# Substitutions in a minibinder against ketosteroid isomerase

The target is ketosteroid isomerase from the Telluria group.

Target sequence: MDAQDNKRLVLEGYRLFQSGDIPGMLAYAHDDAEWIGPDADAVPFAGSFHGKAEVGRFFSELLTAMHPTRFVIKDVIAENDKVVVLGEAMWMVRATGHTYDSQWVHVFTMRDDKFIRVDSLYDTASAERAFRPDRPDLTAAASALRH

Starting binder sequence: SEARRRAEELARRLEEVAGDPEAAEALLEELLEVAEELRDDEELLEFLEEQAFEVLREVEDDPEKRDIYRGIVEVFVDALDELRARLREARQ

Modelled complex:
């Protein structure tokens, strides 16, 4: 599979994601696919997910926790078995009502017309702030500081 | 189209009512009616979502208002998601 074919497959996966077709997008994931994301406090889809079923859970957790808009691919670079995608999105966190903008980068490793790994990077500081409850009760905050 | 122009006009008015949740809710309900007419226009649906999210951004620093607007905006964006899901089913 050449780099241009890999780029096309990745872009089709994003189109399916943006249309809400998560099962269609997951058809492009290898059974042993990994989604490797950063740790982030209070963010329910943080960390890493191993295997297609867990990758599906990542997307389920993400869409349950947040509503996306302005999801934009800014640049795509493909070479060998890698596709690097740079993008932006605005998110609304359902539980808190906060919105945040995030630049993100996904590094896809492709094999046999499917991704076997995605390394995900995004603005974890903005996500953590958006997921924190509003101005915590000063009593609750004081208790947390005391341990 | 007339529906598209109406949607854009209603969205502009939404900025004017950021301090009045009842007025904002009424405008979003009108936008839902327009969205039902324009469900095949995905660019317009995205624009409407962005306008609803902008309401939340305008009250970001006021937790009481944000709680009220979160409920209103969530109903609106969930309705848009339902429209998108039905469109996807119809195309299959």
């Amino acid at each position: 599979m050449d780099a241009q074919d890999n780029k096309r497959l990745v872009l089709e996966g994003y189109r399916l994601f943006q249309s809400g077709d998560i099962p269609g997008m997951l058809a492009y994931a290898h059974d042993d696919a990994e989604w490797i994301g950063p740790d982030a406090d209070a963010v329910p889809f943080a960390g890493s997910f191993h295997g297609k079923a867990e990758v599906g859970r990542f997307f389920s957790e993400l869409l349950t926790a947040m509503h996306p808009t302005r999801f934009v691919i800014k640049d795509v670079i493909a070479e060998n078995d890698k596709v690097v995608v740079l993008g932006e999105a605005m998110w609304m966190v359902r539980a808190t009502g906060h919105t945040y903008d995030s630049q993100w980068v996904h590094v896809f490793t492709m094999r046999d017309d499917k991704f076997i790994r995605v390394d995900s990077l995004y603005d974890t500081a903005s996500a953590e702030r958006a997921f924190r409850p509003d101005r915590p009760d000063l009593t609750a905050a004081a208790s947390a500081l005391r341990h | 189209s007339e529906a598209r122009r109406r949607a854009e006009e209603l969205a502009r008015r939404l900025e004017e009512v950021a301090g009045d949740p009842e007025a904002a809710e009424a405008l979003l309900e009108e936008l839902l009616e327009v969205a039902e007419e324009l469900r095949d226009d995905e660019e317009l649906l995205e624009f409407l979502e962005e306008q609803a999210f902008e309401v939340l951004r305008e009250v970001e620093d006021d937790p009481e208002k944000r709680d009220i607007y979160r409920g209103i905006v969530e109903v609106f964006v969930d309705a848009l998601d339902e429209l998108r899901a039905r469109l996807r089913e119809a195309r299959q």

All structures and binding outcomes described here are computational predictions, not measurements.

## 1. F53Y, E60K and R66H

Together, F53Y, E60K and R66H are predicted to impair binding relative to the starting design, which remains the baseline. In that design, binder Phe53 rests against target His67, Thr69, Met90 and Met92, Glu60 hydrogen-bonds to target His98, and Arg66 forms a salt bridge with target Asp134. The variant cannot be placed reliably on the target, and the three effects cannot be separated.

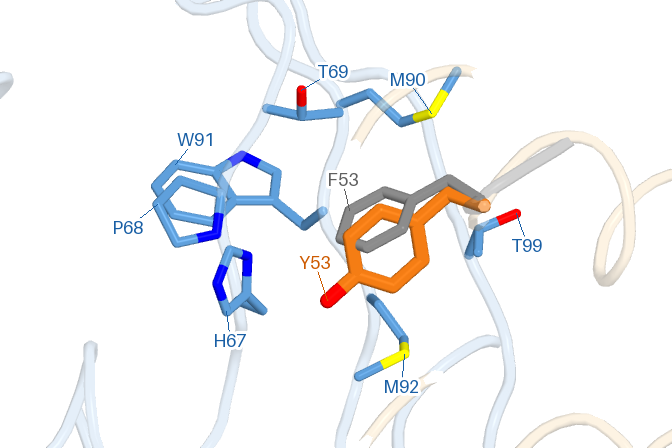
F53Y overlaid on the baseline pose, with the old side chain gray, the new one orange, and target residues including Thr69, Met90 and Met92 blue. Throughout, dashed lines are the polar contacts of just the one model drawn; the description keeps to bonds found in a majority of the models.

## 2. E74D

The E74D variant is predicted to bind more weakly and is set aside. Binder Glu74, in helix 4, only grazes target Arg94, and aspartate keeps its charge on a shorter side chain. So marginal a contact does not explain why the variant lacks a dependable pose.

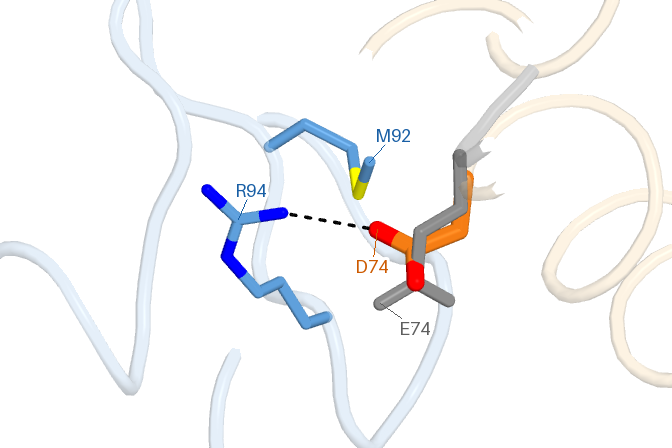
E74D beside target Met92 and Arg94.

## 3. E46I, E49H, F53R and R70E

Combining E46I, E49H, F53R and R70E is expected to hurt binding, so the baseline stands. Binder Glu46 and Arg70 originally hydrogen-bond to the target backbone, and Glu49 touches target His67; the new contacts are unresolved. Putting a charge in place of Phe53, beside the target's methionines, is plausibly costly, but that change is not isolated.

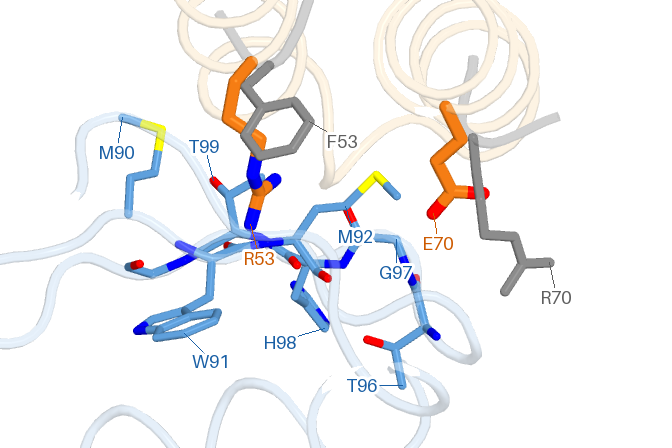
F53R and R70E overlaid on the baseline pose, near target Met90, Met92, Thr96 and Gly97.

## 4. E46I, E60Q, R66H and R70K

With E46I, E60Q, R66H and R70K, the design is predicted to bind more tightly and becomes the baseline. Binder Ile46 makes a backbone hydrogen bond to target Thr69, replacing the bond from Glu46 to target Arg70, and binder Glu54 now meets target Met90.

Other contacts recede: Gln60 only brushes target His98, His66 bonds to the backbone of target Gly97 but lacks the Asp134 salt bridge, and Lys70 stays against target Thr96 and Gly97 without bonding to Ala95. This mixed exchange does not clearly explain the gain or credit any one substitution.

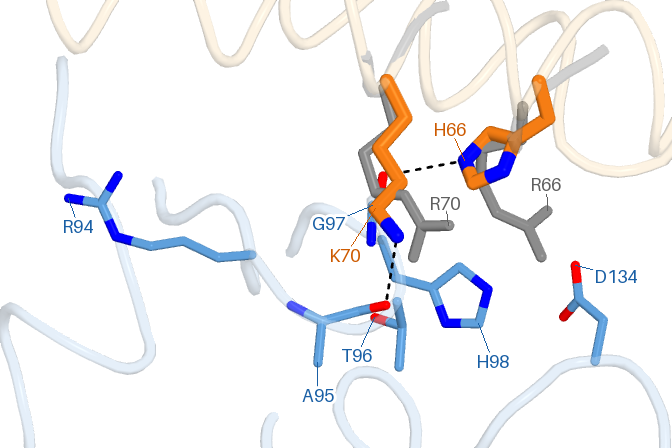
R66H and R70K with target Arg94 through His98 and Asp134.

## 5. E49F

E49F is predicted to impair binding severely and is dropped. Binder Glu49, in helix 3, hydrogen-bonds to target His67 and Thr69 in the baseline. A phenyl ring cannot replace those bonds, which may be why no credible binding arrangement emerges.

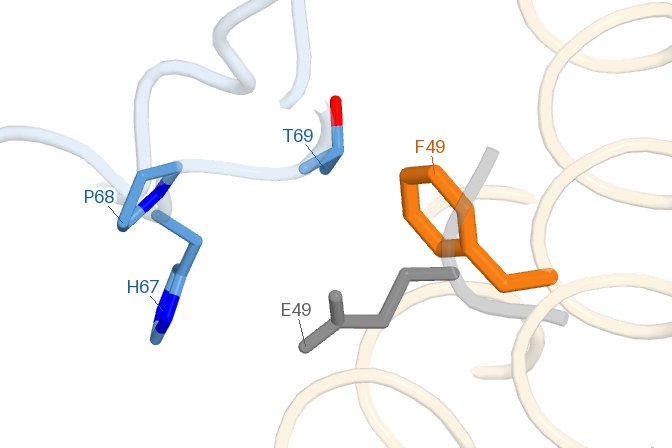
E49F beside target His67, Pro68 and Thr69.

## 6. K70E

Much weaker binding is predicted for K70E, so lysine stays. Binder Lys70 lies along the target loop at Thr96 and Gly97, whereas the variant's placement is uncertain. Backbone carbonyls in this loop may suit a positive side chain better than a carboxylate.

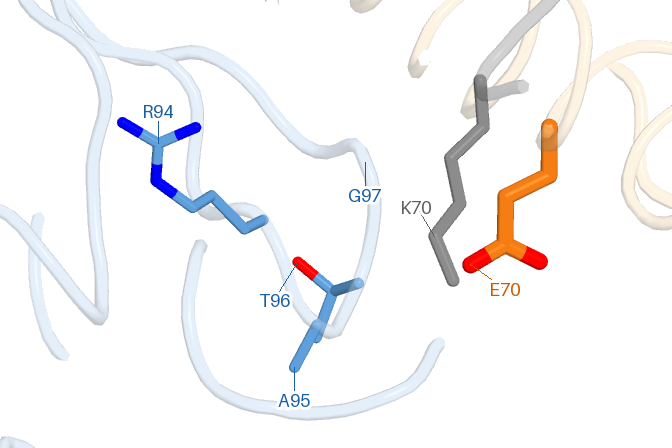
K70E overlaid on the baseline pose, beside target Arg94 through Gly97.

## 7. E50Q, K70I and R84K

The set E50Q, K70I and R84K is expected to hurt binding greatly and is not kept. Glutamine removes the charge that binder Glu50 pairs with target Arg70, and isoleucine puts a branched, nonpolar group where Lys70 meets the target loop. Binder Arg84 only skims target Ser19 and His67, so the first two changes seem likelier causes, although no reliable complex is available to check.

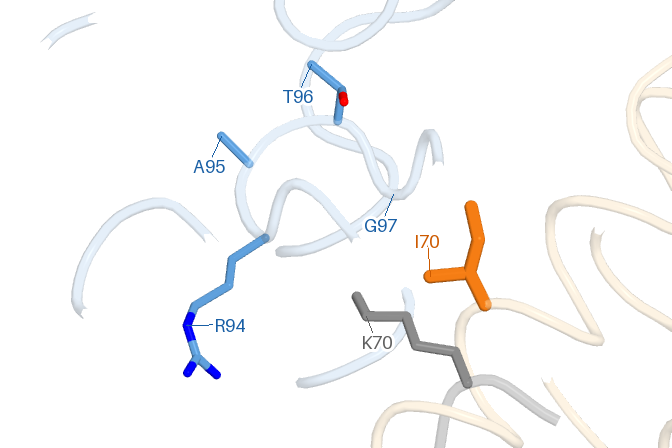
K70I with target Arg94, Ala95, Thr96 and Gly97.

## 8. E50D

E50D is predicted to impair binding, leaving the baseline unchanged. Binder Glu50 contacts target Thr69 and forms a salt bridge with target Arg70. The aspartate's contacts are undetermined, but it keeps the charge while losing a methylene, suggesting that reach matters here.

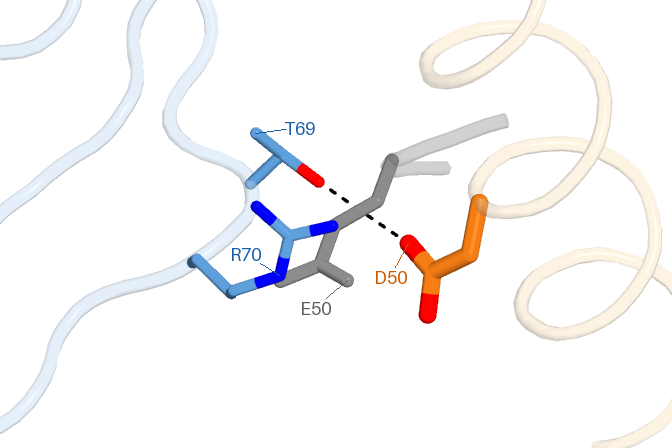
E50D near target Thr69 and Arg70.

## 9. D78F

The D78F variant is predicted to bind far more weakly and is discarded. Binder Asp78, in helix 4, forms a salt bridge with target Arg94. A bulky neutral ring cannot supply that pairing, a possible reason why the variant finds no well-defined position.

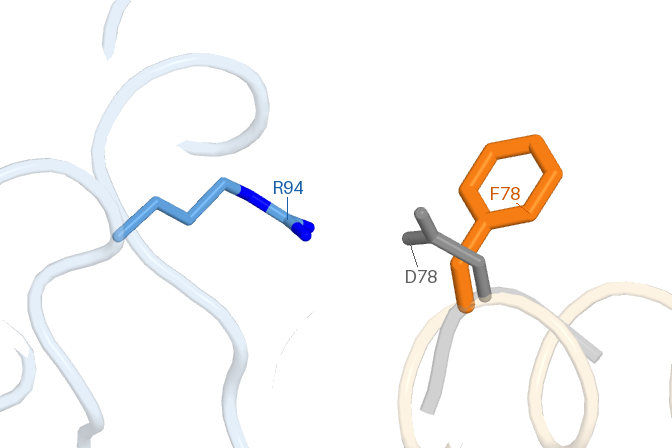
D78F overlaid on the baseline pose, next to target Arg94.

## 10. E50A

E50A is expected to hurt binding substantially, so binder Glu50 is retained. Alanine has neither the charge nor the length to pair with target Arg70, and the modelled complex becomes unreliable. The smaller penalty for aspartate suggests that both properties contribute.

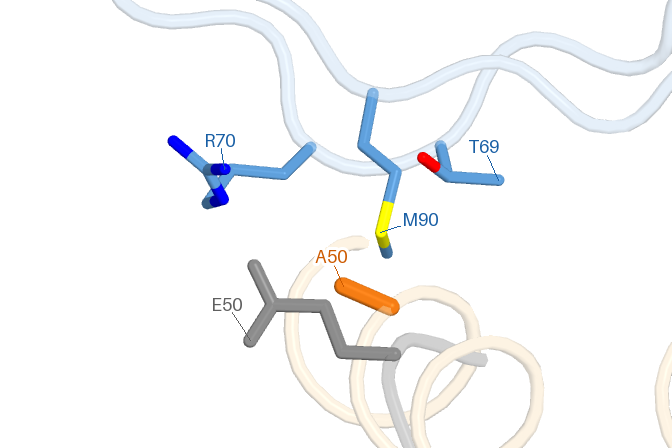
E50A with target Thr69, Arg70 and Met90.

## 11. E49M, L56Y and P63Q

Jointly, E49M, L56Y and P63Q are predicted to impair binding sharply, and none is adopted. Methionine removes the hydrogen-bonding carboxylate of binder Glu49, while tyrosine may crowd the spot where Leu56 meets target Met92 and Thr99. Binder Pro63 has no persistent contact in this baseline. Without a trustworthy pose, the cause remains open.

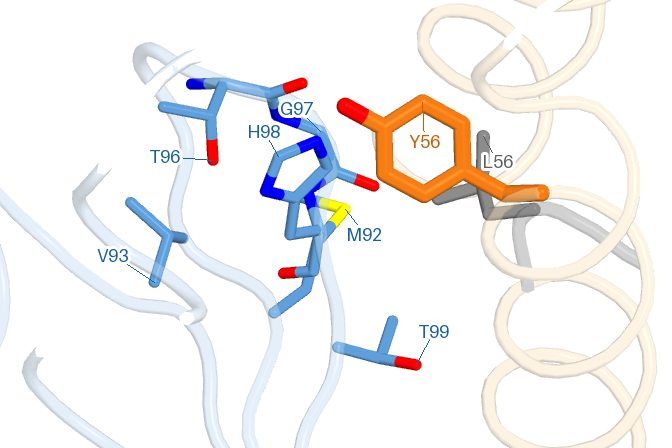
L56Y overlaid on the baseline pose, near target Met92, Gly97 and Thr99.

## 12. F53L, E54K, L56M and R88Q

A variant carrying F53L, E54K, L56M and R88Q is predicted to bind much more weakly and is set aside. In the baseline, binder Phe53, Glu54 and Leu56 cover a target strand surface that includes Met90, Trp91, Met92 and Thr99, while Arg88 touches target Asp21. Losing the ring or reversing the charge at position 54 could each matter, but the new contacts cannot be assigned.

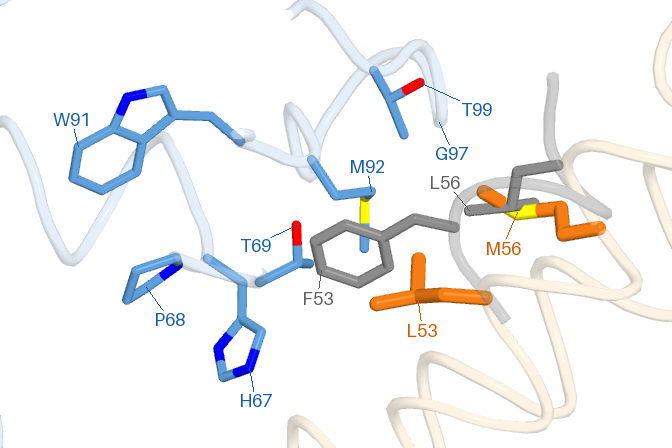
F53L and L56M with target His67, Thr69, Trp91, Met92 and Thr99.

## 13. E49N

E49N is expected to hurt binding badly and is not carried forward. Asparagine is polar but shorter and neutral, and it may fail to reproduce the bonds from binder Glu49 to target His67 and Thr69. As with phenylalanine here, no convincing complex results, so polarity alone appears insufficient.

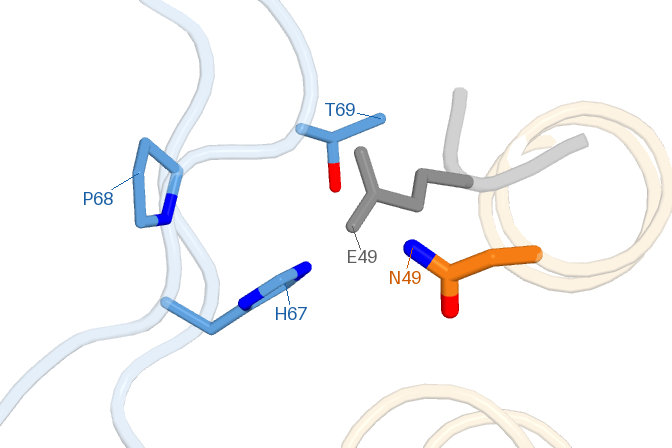
E49N beside target His67, Pro68 and Thr69.

## 14. E74D

On the current baseline, E74D is predicted to improve binding and is adopted. Binder Glu74 grazes target Arg94, and Asp74 only lightly touches target Met92 and Arg94. Elsewhere, binder Lys70 and Arg88 gain hydrogen bonds to the backbones of target Arg94 and Gly20, respectively. The same substitution is unfavorable in variant 2, so its benefit seems indirect and dependent on the surrounding sequence.

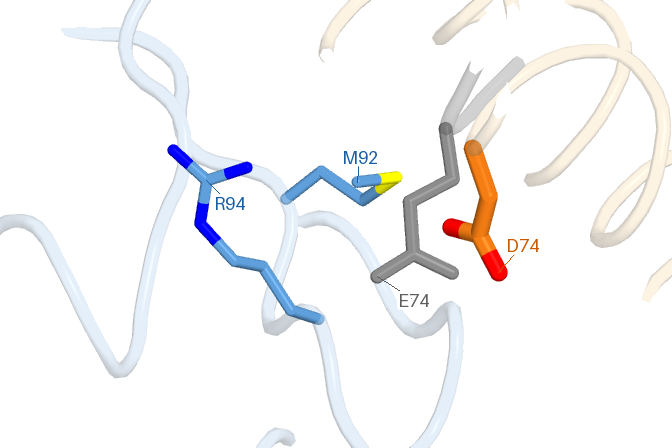
E74D near target Met92 and Arg94.

## 15. L32A, K65L and H66R

Tighter binding is predicted for L32A, K65L and H66R, and all three enter the baseline. Binder positions 32 and 65 make no lasting target contact before or after. Whereas His66 engages only target Gly97, the restored Arg66 also touches target His98, bonds to the Thr96 backbone and pairs with Asp134.

Binder Glu54 gains a salt bridge to target Arg70, and Gln60 gains hydrogen bonds to target Thr99. Meanwhile, Ile46 loses its bond to target Thr69, and Glu50 and Phe53 draw away from target Arg70 and His67, respectively. Arg66 is a plausible contributor but is not tested alone.

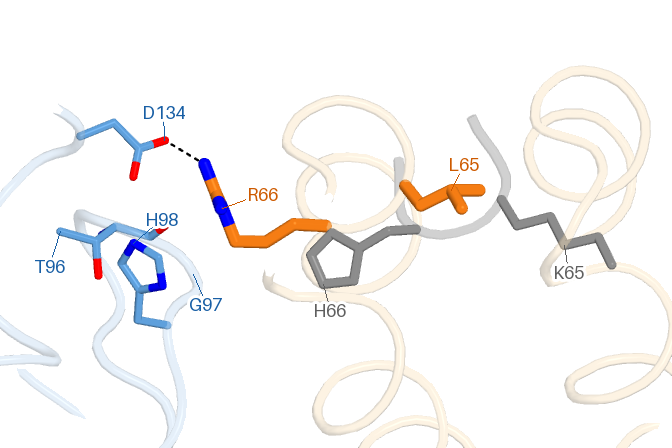
H66R and K65L with target Thr96, Gly97, His98 and Asp134.

## 16. E54D

E54D is expected to help binding and is carried forward. Binder Asp54 preserves the salt bridge that glutamate makes with target Arg70, and binder Glu50 regains contact with that arginine. The shorter side chain may let both acids, one helical turn apart, share this partner.

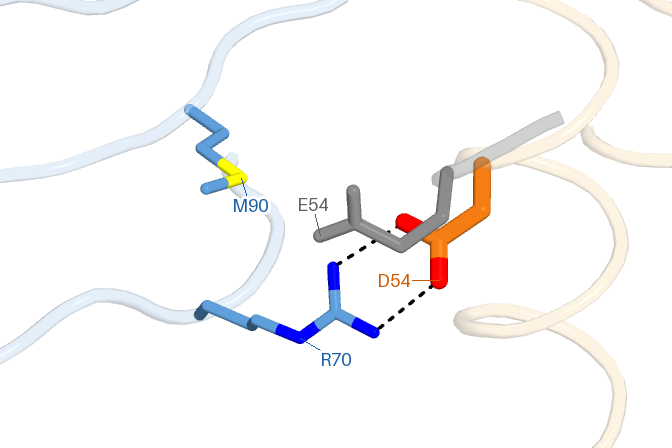
E54D beside target Arg70 and Met90.

## 17. F53Y

Alone, F53Y is predicted to impair binding severely, so phenylalanine stays. Binder Tyr53 keeps the ring's contacts with target Thr69, Met90, Trp91, Met92 and Thr99, adding hydrogen bonds to target Asp101 and the Trp91 and Tyr100 backbones. However, binder Asp54 loses its salt bridge, Lys70 its bond to target Arg94, and Arg84 its contact with target Ser19. Accommodating the hydroxyl may shift the binder, trading the wider fit for local bonds.

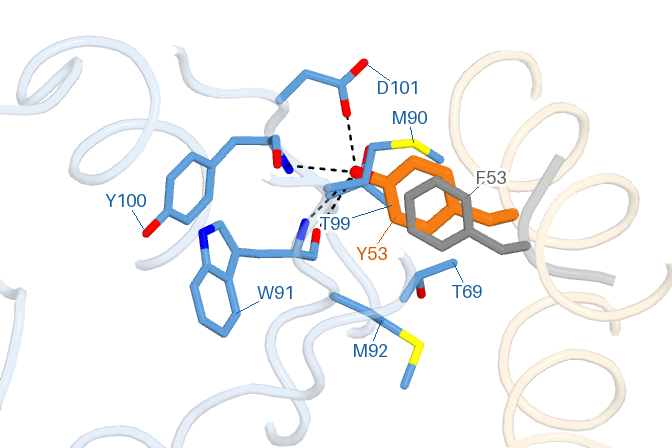
F53Y among target Met90, Trp91, Met92, Tyr100 and Asp101.

## 18. Q60N, R66Q, R84K and R88E

With Q60N, R66Q, R84K and R88E, the design is predicted to bind far more weakly, and the baseline holds. The changes shorten binder Gln60, which bonds to target Thr99, remove the charge paired with target Asp134, and replace both arginines facing target Ser19 through Asp21. The variant's orientation is uncertain, and several losses may add up.

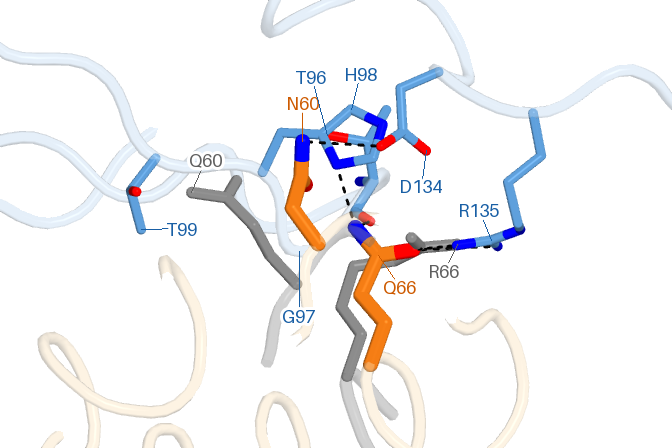
R66Q and Q60N near target Thr96, His98, Thr99 and Asp134.

## 19. R88E

R88E by itself is expected to hurt binding and is not kept. Binder Arg88 hydrogen-bonds to the backbones of target Ser19 and Gly20 and lies against Asp21. Glu88 holds no stable contact, and binder Arg84 also leaves target Ser19. Glutamate cannot donate those bonds and is probably repelled by target Asp21.

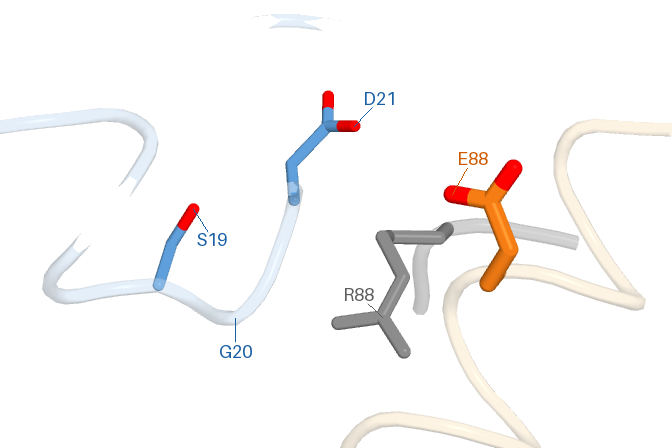
R88E beside target Ser19, Gly20 and Asp21.

## The final design and the target's preferences

Variant 16 is the best overall and is predicted to bind far more tightly than the start, with a confidently modelled interface. It carries L32A, E46I, E54D, E60Q, K65L, R70K and E74D, with position 66 restored to arginine.

Final binder sequence: SEARRRAEELARRLEEVAGDPEAAEALLEELAEVAEELRDDEELLIFLEEQAFDVLREVQDDPELRDIYKGIVDVFVDALDELRARLREARQ

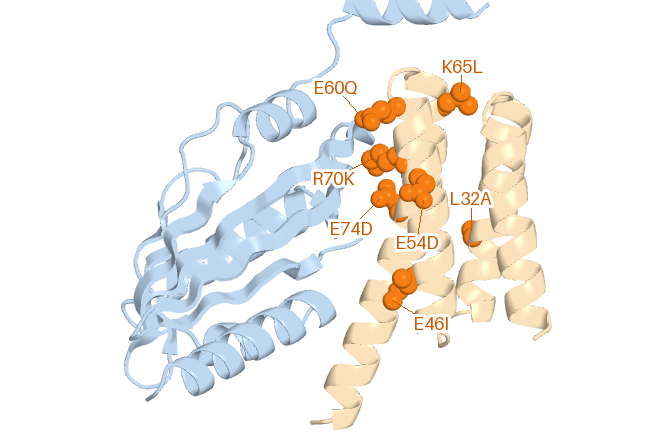
The final complex, with the target pale blue, the binder pale orange, and side chains that differ from the start as orange spheres.

The predictions favor a nonpolar center on binder helix 3, with Phe53 and Leu56 covering the target strands around Met92 and Thr99, although Leu56 is never varied alone. Beside it, they favor acids of particular lengths: Glu49 toward target Thr69, and Glu50 and the shorter Asp54 toward target Arg70.

On binder helix 4, they favor long, positive side chains that bond to target loop backbones: Lys70 at target Arg94, Arg88 at target Ser19 and Gly20, and, on evidence from combined substitutions only, Arg66 at target Thr96, where it also reaches Asp134. Binder Asp78 is preferred to phenylalanine, while Asp74 is favored only in the later sequence context.

The changes to avoid, according to these predictions, are reversing the charge at binder positions 70 or 88, shortening or neutralizing the glutamates at 49 and 50, and adding a hydroxyl to Phe53, even though it brings extra hydrogen bonds.